Substitutions in a minibinder against a glyoxalase-like protein

The target was the glyoxalase-like domain-containing protein from Alcanivorax hongdengensis.

Target sequence: MTMTDPAPGAVIFASDPARLASFYADLLTLTTVYREADKVVLSGEGLAITVLALPPSVAQNLTFASPPRRRDRLPMKLILPVASLALARERAPLLGGGMDPASSEWQAGNFRACDGFDPEGNVVQFREPLGKMP

Starting binder sequence: GLSLLEQVLEYVSRKEFPNPKIRSLALELLRFRFKQGAYSEDGKLNYGPASDKKYTAEEIAEFAIDLLEENVPN

The predicted pose of the binder on its target:
Amino acid sequence: MTMTDPAPGAVIFASDPARLASFYADLLTLTTVYREADKVVLSGEGLAITVLALPPSVAQNLTFASPPRRRDRLPMKLILPVASLALARERAPLLGGGMDPASSEWQAGNFRACDGFDPEGNVVQFREPLGKMP
Amino acid sequence: GLSLLEQVLEYVSRKEFPNPKIRSLALELLRFRFKQGAYSEDGKLNYGPASDKKYTAEEIAEFAIDLLEENVPN
């Protein structure tokens, strides 16, 4: 069963697709809608994340620290929604990632934001909506 | 002239590496990233939030090298 019309979102290349996908699924409360050894697709309201394996020869040579070093020189930074920055800060380290200190949080008109990182060091800006619960 | 990918691969091929494994891995990783459409010919990153930022061949190569040097044991 193959997705034919995926929602807007991101593709993340991973050394360990299963672990990376579990981080995002748990932290962002996403549903796994496709799973193979080298590809996991996560879906939520208006968001899809596809986690793809790096080539095996590259992946086999990568070892990430725990916690990983942030990849501050990445060519991009994802912006992803969370239900609560406070809960994400508690859970991210348990899942192999992390969040910046609460003193780094900032607010715009309809969201509060803080950066963090996933188990492979990819930097993510997490945003908590400040609107009413649906 | 050379395509962006050719410029990137040439940069990696000529760079000196303390760990020679890094060169072969960087070449493979960069071919993979370009095959997946990561960069336009003018150096714009195609995956992620909208951005006008364009990267040089050297910057693109160094992003891959940084990942590998940080995370490939000697």

All structures and binding effects reported here were computed, not measured.

In the presence of D66Y, predicted binding appeared diminished. Asp66, in the binder's third helix, had formed a salt bridge with target Arg73. The mutant could not be placed reliably, and tyrosine's lack of a negative charge was a likely cause.

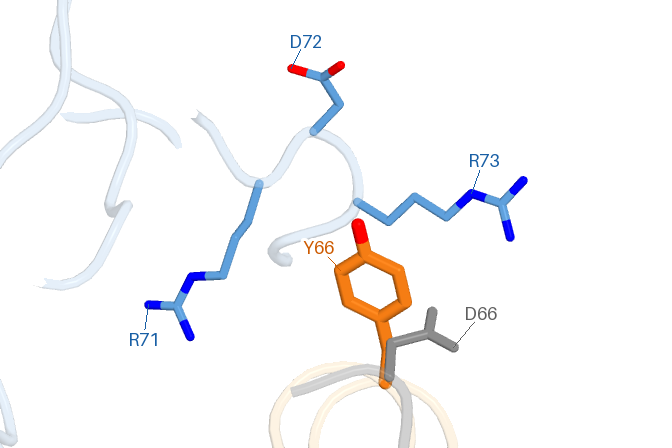
D66Y near target Arg71, Asp72 and Arg73, with the old side chain gray, the new one orange and target residues blue. Each close-up shows one of several predicted models, with close polar atoms joined by dashes; the text goes by what most predictions agree on, which may be fewer bonds.

For the K21P mutant, expected binding was about on par with the running best's. Lys21, in the binder's second helix, had hydrogen-bonded to target Asn61, which proline cannot do. That bond may have mattered little, though the mutant's pose was uncertain. Lysine stayed.

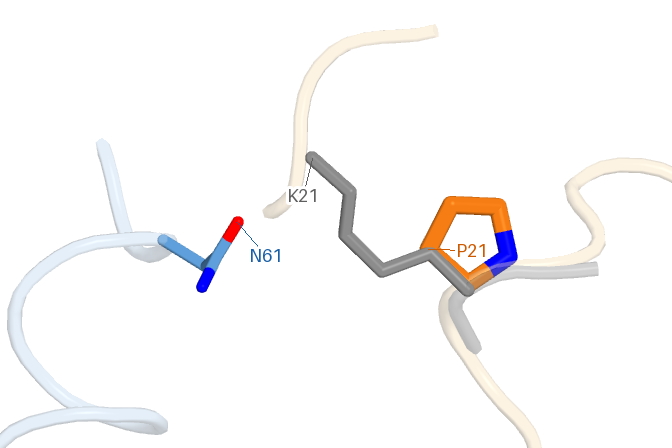
K21P beside target Asn61.

The computed outcome of L25K was a loss of binding. Leu25, a turn further along the same helix, had rested against Val58 and Asn61 in a target helix. No dependable pose emerged, but a charge probably suited the nonpolar valine poorly.

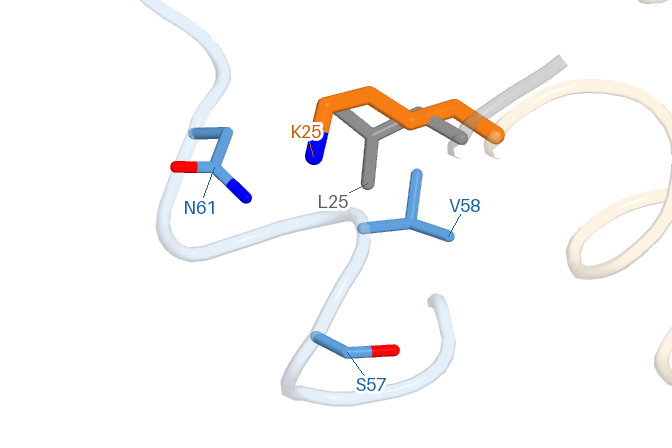
L25K with target Ser57, Val58 and Asn61.

Scoring L45A, P49W and F63L together suggested poorer binding. Binder loop residue Leu45 had touched target Met76, Pro49 had no lasting contact, and Phe63 in the third helix had lain against target Pro75. Shrinking the nonpolar contacts may have hurt, but the pose was unresolved and no single substitution could be blamed.

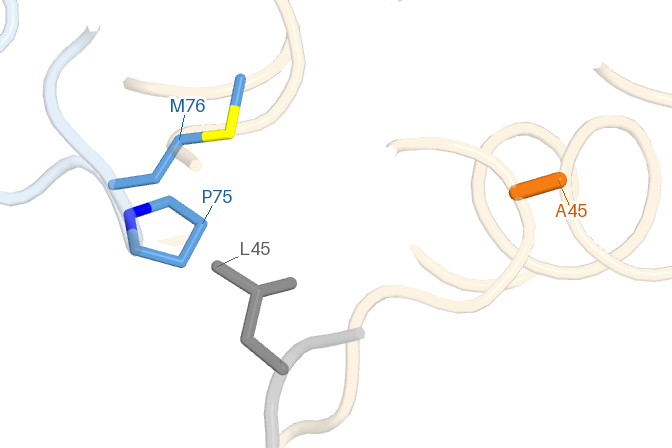
L45A near target Pro75 and Met76, overlaid on the earlier design's pose.

Binding was modelled for E70D, and the result was a loss relative to the running best. Glu70, in the binder's third helix, had lain along target Arg69 and formed a salt bridge with it. Aspartate kept the charge but was one methylene shorter, so reach may have mattered, although the mutant's placement was unclear.

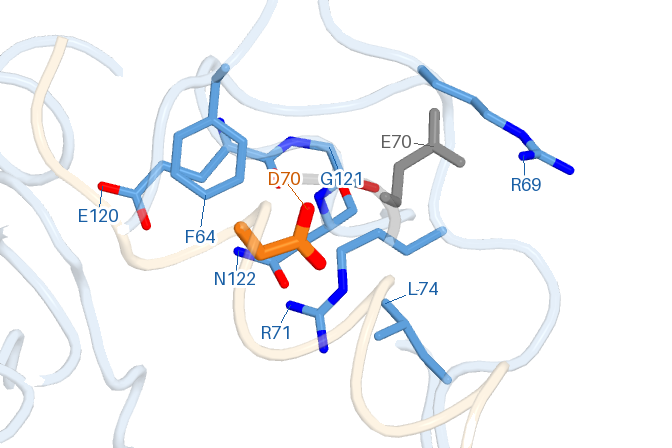
E70D among target residues including Phe64, Arg69 and Arg71, overlaid on the earlier pose.

With V72E, predicted binding appeared diminished. Val72, in the binder's tail, had sat against target Asn61. The model found no trustworthy pose, perhaps because a longer, charged side chain was costly to shield from water there.

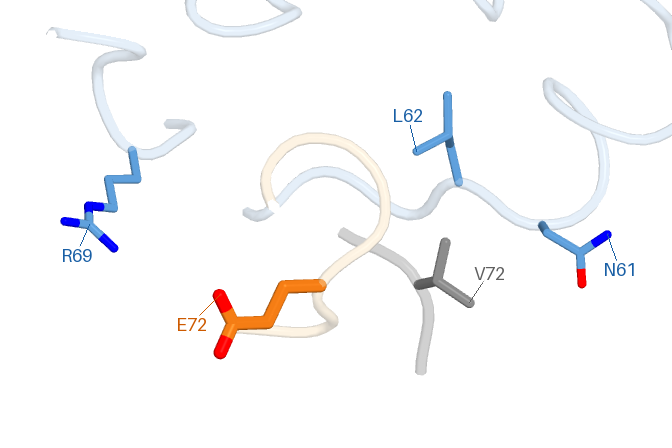
V72E near target Asn61, Leu62 and Arg69, overlaid on the earlier pose.

For F63E, expected binding roughly matched the running best's. The binder's ring contact with target Pro75 gave way to a salt bridge with Arg71 and contact with Leu74, while binder Leu29 newly met target Val58. These gains seemed to offset the lost ring, and phenylalanine was retained.

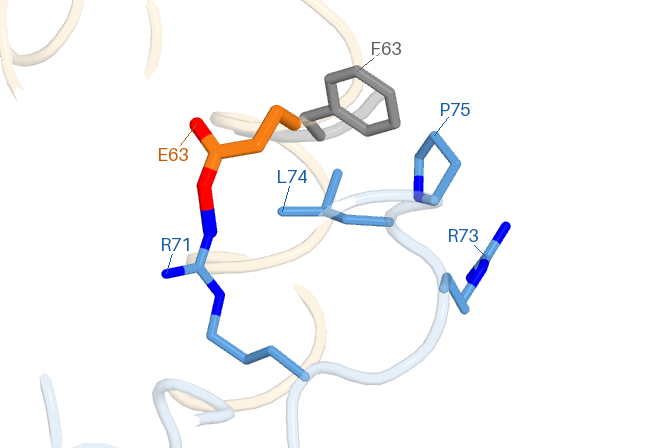
F63E with target Arg71, Arg73, Leu74 and Pro75.

The predicted outcome of E62Y was a loss of binding, with no reliable pose. Glu62, in the binder's third helix, had made no persistent target contact, so the contacts did not explain this.

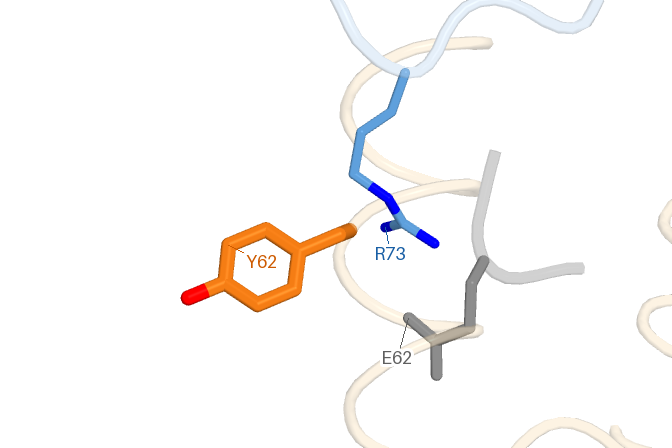
E62Y near target Arg73, overlaid on the earlier pose.

Scoring the combination of L45Y, F63H and L67V suggested poorer binding. The original binder residues had leaned on target Met76, Pro75 and Arg71, respectively. The mutant made the first two positions more polar and shortened the third. Its pose was undetermined, and the effects could not be separated.

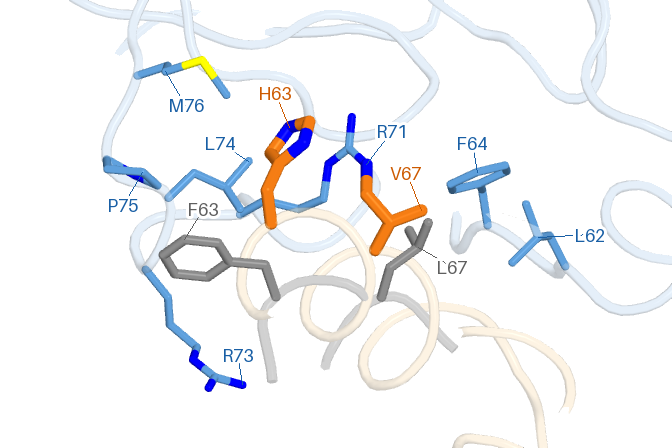
F63H and L67V among target residues including Arg71, Leu74 and Pro75.

When binding was computed for F32W, the result was a loss against the running best. Phe32, in the binder's second helix, had nestled among target Phe13, Leu54 and Pro55. The larger indole may not have fitted this nonpolar patch, though no firm pose was available to confirm a clash.

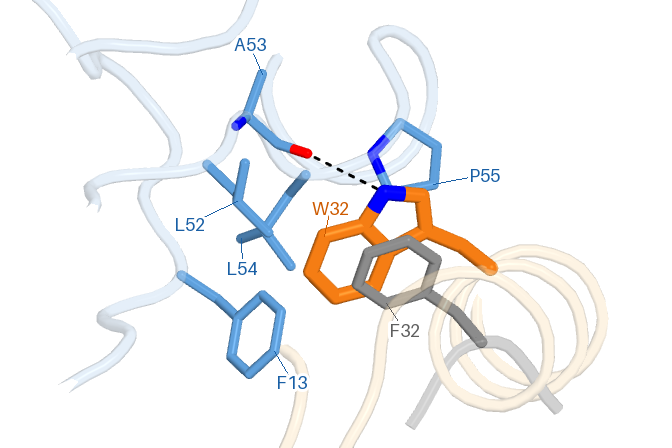
F32W with target Phe13, Leu52, Ala53, Leu54 and Pro55.

In the presence of Y55E, modelled binding appeared weaker. Binder loop residue Tyr55 had both rested on target Pro75 and hydrogen-bonded to its backbone. Glutamate offered neither a ring nor a hydroxyl donor, which could explain the outcome and the lack of a settled pose.

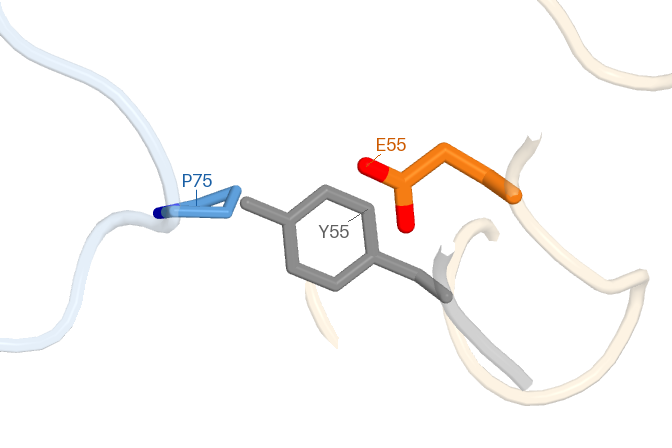
Y55E beside target Pro75.

For L25R, expected binding was weaker than the running best's. As with lysine, a long cation replaced the binder leucine against target Val58 and Asn61, and the pose became uncertain. Together these mutants suggested that the site disfavored positive charge.

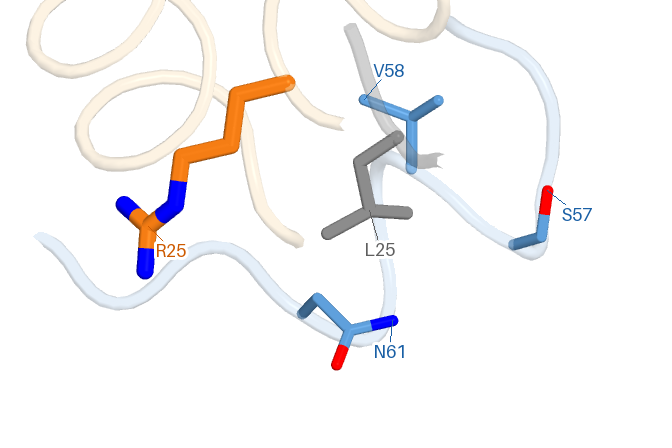
L25R near target Ser57, Val58 and Asn61, overlaid on the earlier pose.

The computed outcome of R33Q was a gain in binding. Arg33, in the binder's second helix, had sat close to the similarly charged target Arg71. Neutral Gln33 instead lay against target Phe13, and binder Phe63 picked up contact with target Leu74. Relief of repulsion probably helped, along with the added packing. This mutant became the running best.

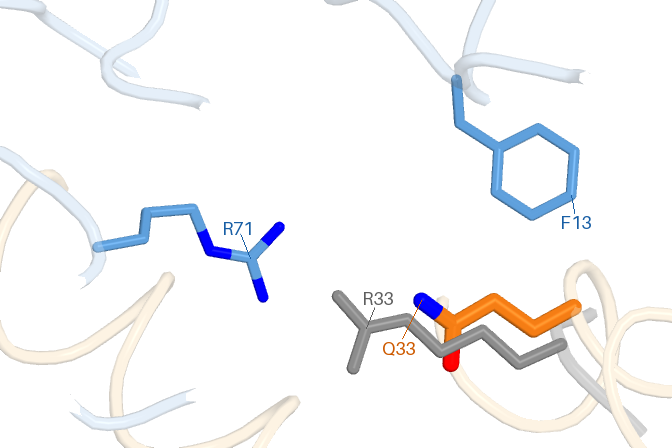
R33Q with target Phe13 and Arg71.

Scoring Y47L on that background suggested far better binding. Binder loop residue Tyr47 had made a backbone-to-backbone hydrogen bond with Val11 in a target strand and touched Val11, Phe13 and Met76. Leu47 kept the bond and the Val11 and Phe13 contacts, but not Met76 in this model. A compact aliphatic side chain may have fitted the strand better, though the contacts did not account for so large a gain. Y47L was carried forward with R33Q.

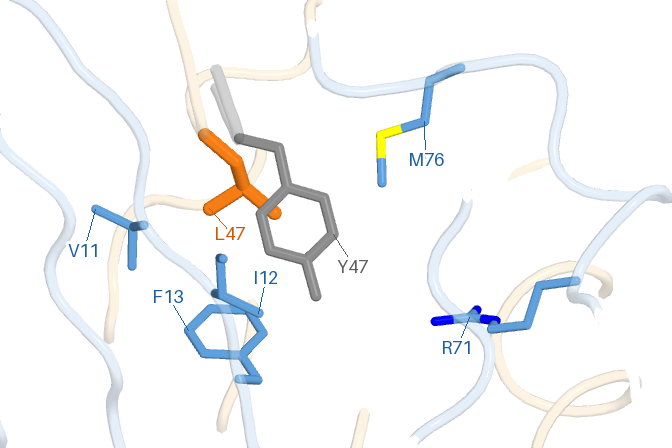
Y47L with target Val11, Ile12, Phe13, Arg71 and Met76.

Binding was predicted for E28F, and the result was a large loss relative to the running best. Glu28, in the binder's second helix, had hydrogen-bonded to target Ser57 and touched Val58. Phenylalanine only grazed them, apparently giving up a polar bond for little in return.

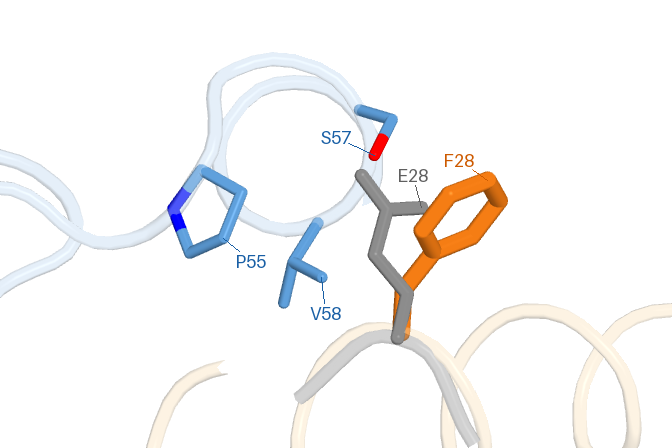
E28F with target Pro55, Ser57 and Val58.

In the presence of P18E, E28F and K44R together, predicted binding appeared enhanced. Binder Phe28 again lacked the hydrogen bond, but here it settled against target Ser57. Binder loop positions 18 and 44 had no sustained target contact before or after. Since E28F alone had fared much worse, the gain seemed to depend on one or both accompanying substitutions, perhaps through loop shape or charge, but the contacts did not show how. All three joined the running best.

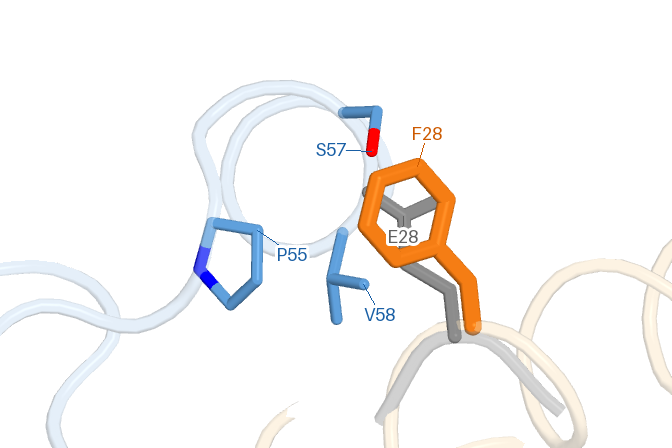
E28F in the triple mutant, with target Pro55, Ser57 and Val58.

For the mutant combining F63W, D66K and E70K, expected binding was far weaker than the running best's, and no credible pose was found. Binder Phe63 had lain against target Arg73, Leu74 and Pro75, while Asp66 and Glu70 had paired with target Arg73 and Arg69. The lysines probably turned attraction into repulsion, though the bulkier tryptophan could also have contributed. None was kept.

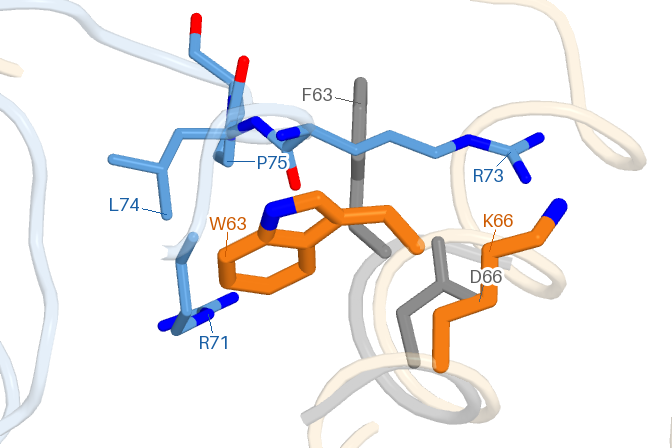
F63W and D66K near target Arg71, Arg73, Leu74 and Pro75, overlaid on the earlier pose.

The best design overall carried P18E, E28F, R33Q, K44R and Y47L. It was predicted to bind far better than the starting design, with a confidently modelled interface.

Final binder sequence: GLSLLEQVLEYVSRKEFENPKIRSLALFLLRFQFKQGAYSEDGRLNLGPASDKKYTAEEIAEFAIDLLEENVPN

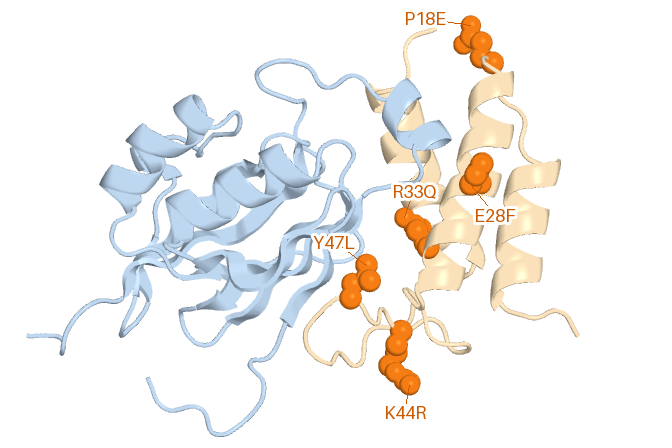
The final complex, with the target pale blue, the binder pale orange and side chains that differ from the start as orange spheres.

The predictions favored well-fitted, uncharged side chains over the target's Val11, Phe13 and Met76. Leucine was preferred to tyrosine at binder position 47, which held a backbone bond to target Val11 and reached Met76 again in the final model. Phenylalanine was preferred to tryptophan at 32. Binder Gln33, Gln36 and Ala38 also covered target Phe13, while Leu45 met target Pro75 and Met76. Target Pro75 was better served by tyrosine than glutamate at binder position 55, whereas position 63 accepted either phenylalanine or glutamate.

Opposite the target's Arg69, Arg71 and Arg73, the predictions favored binder Asp66, the full reach of Glu70 and a neutral residue at 33, and argued against positive charge. Along the target helix, they favored Leu25 and Val72 over the charged replacements tried, while Lys21 seemed less critical. Beside target Ser57, phenylalanine at binder position 28 was supported only together with P18E and K44R, and glutamate was otherwise the better predicted choice.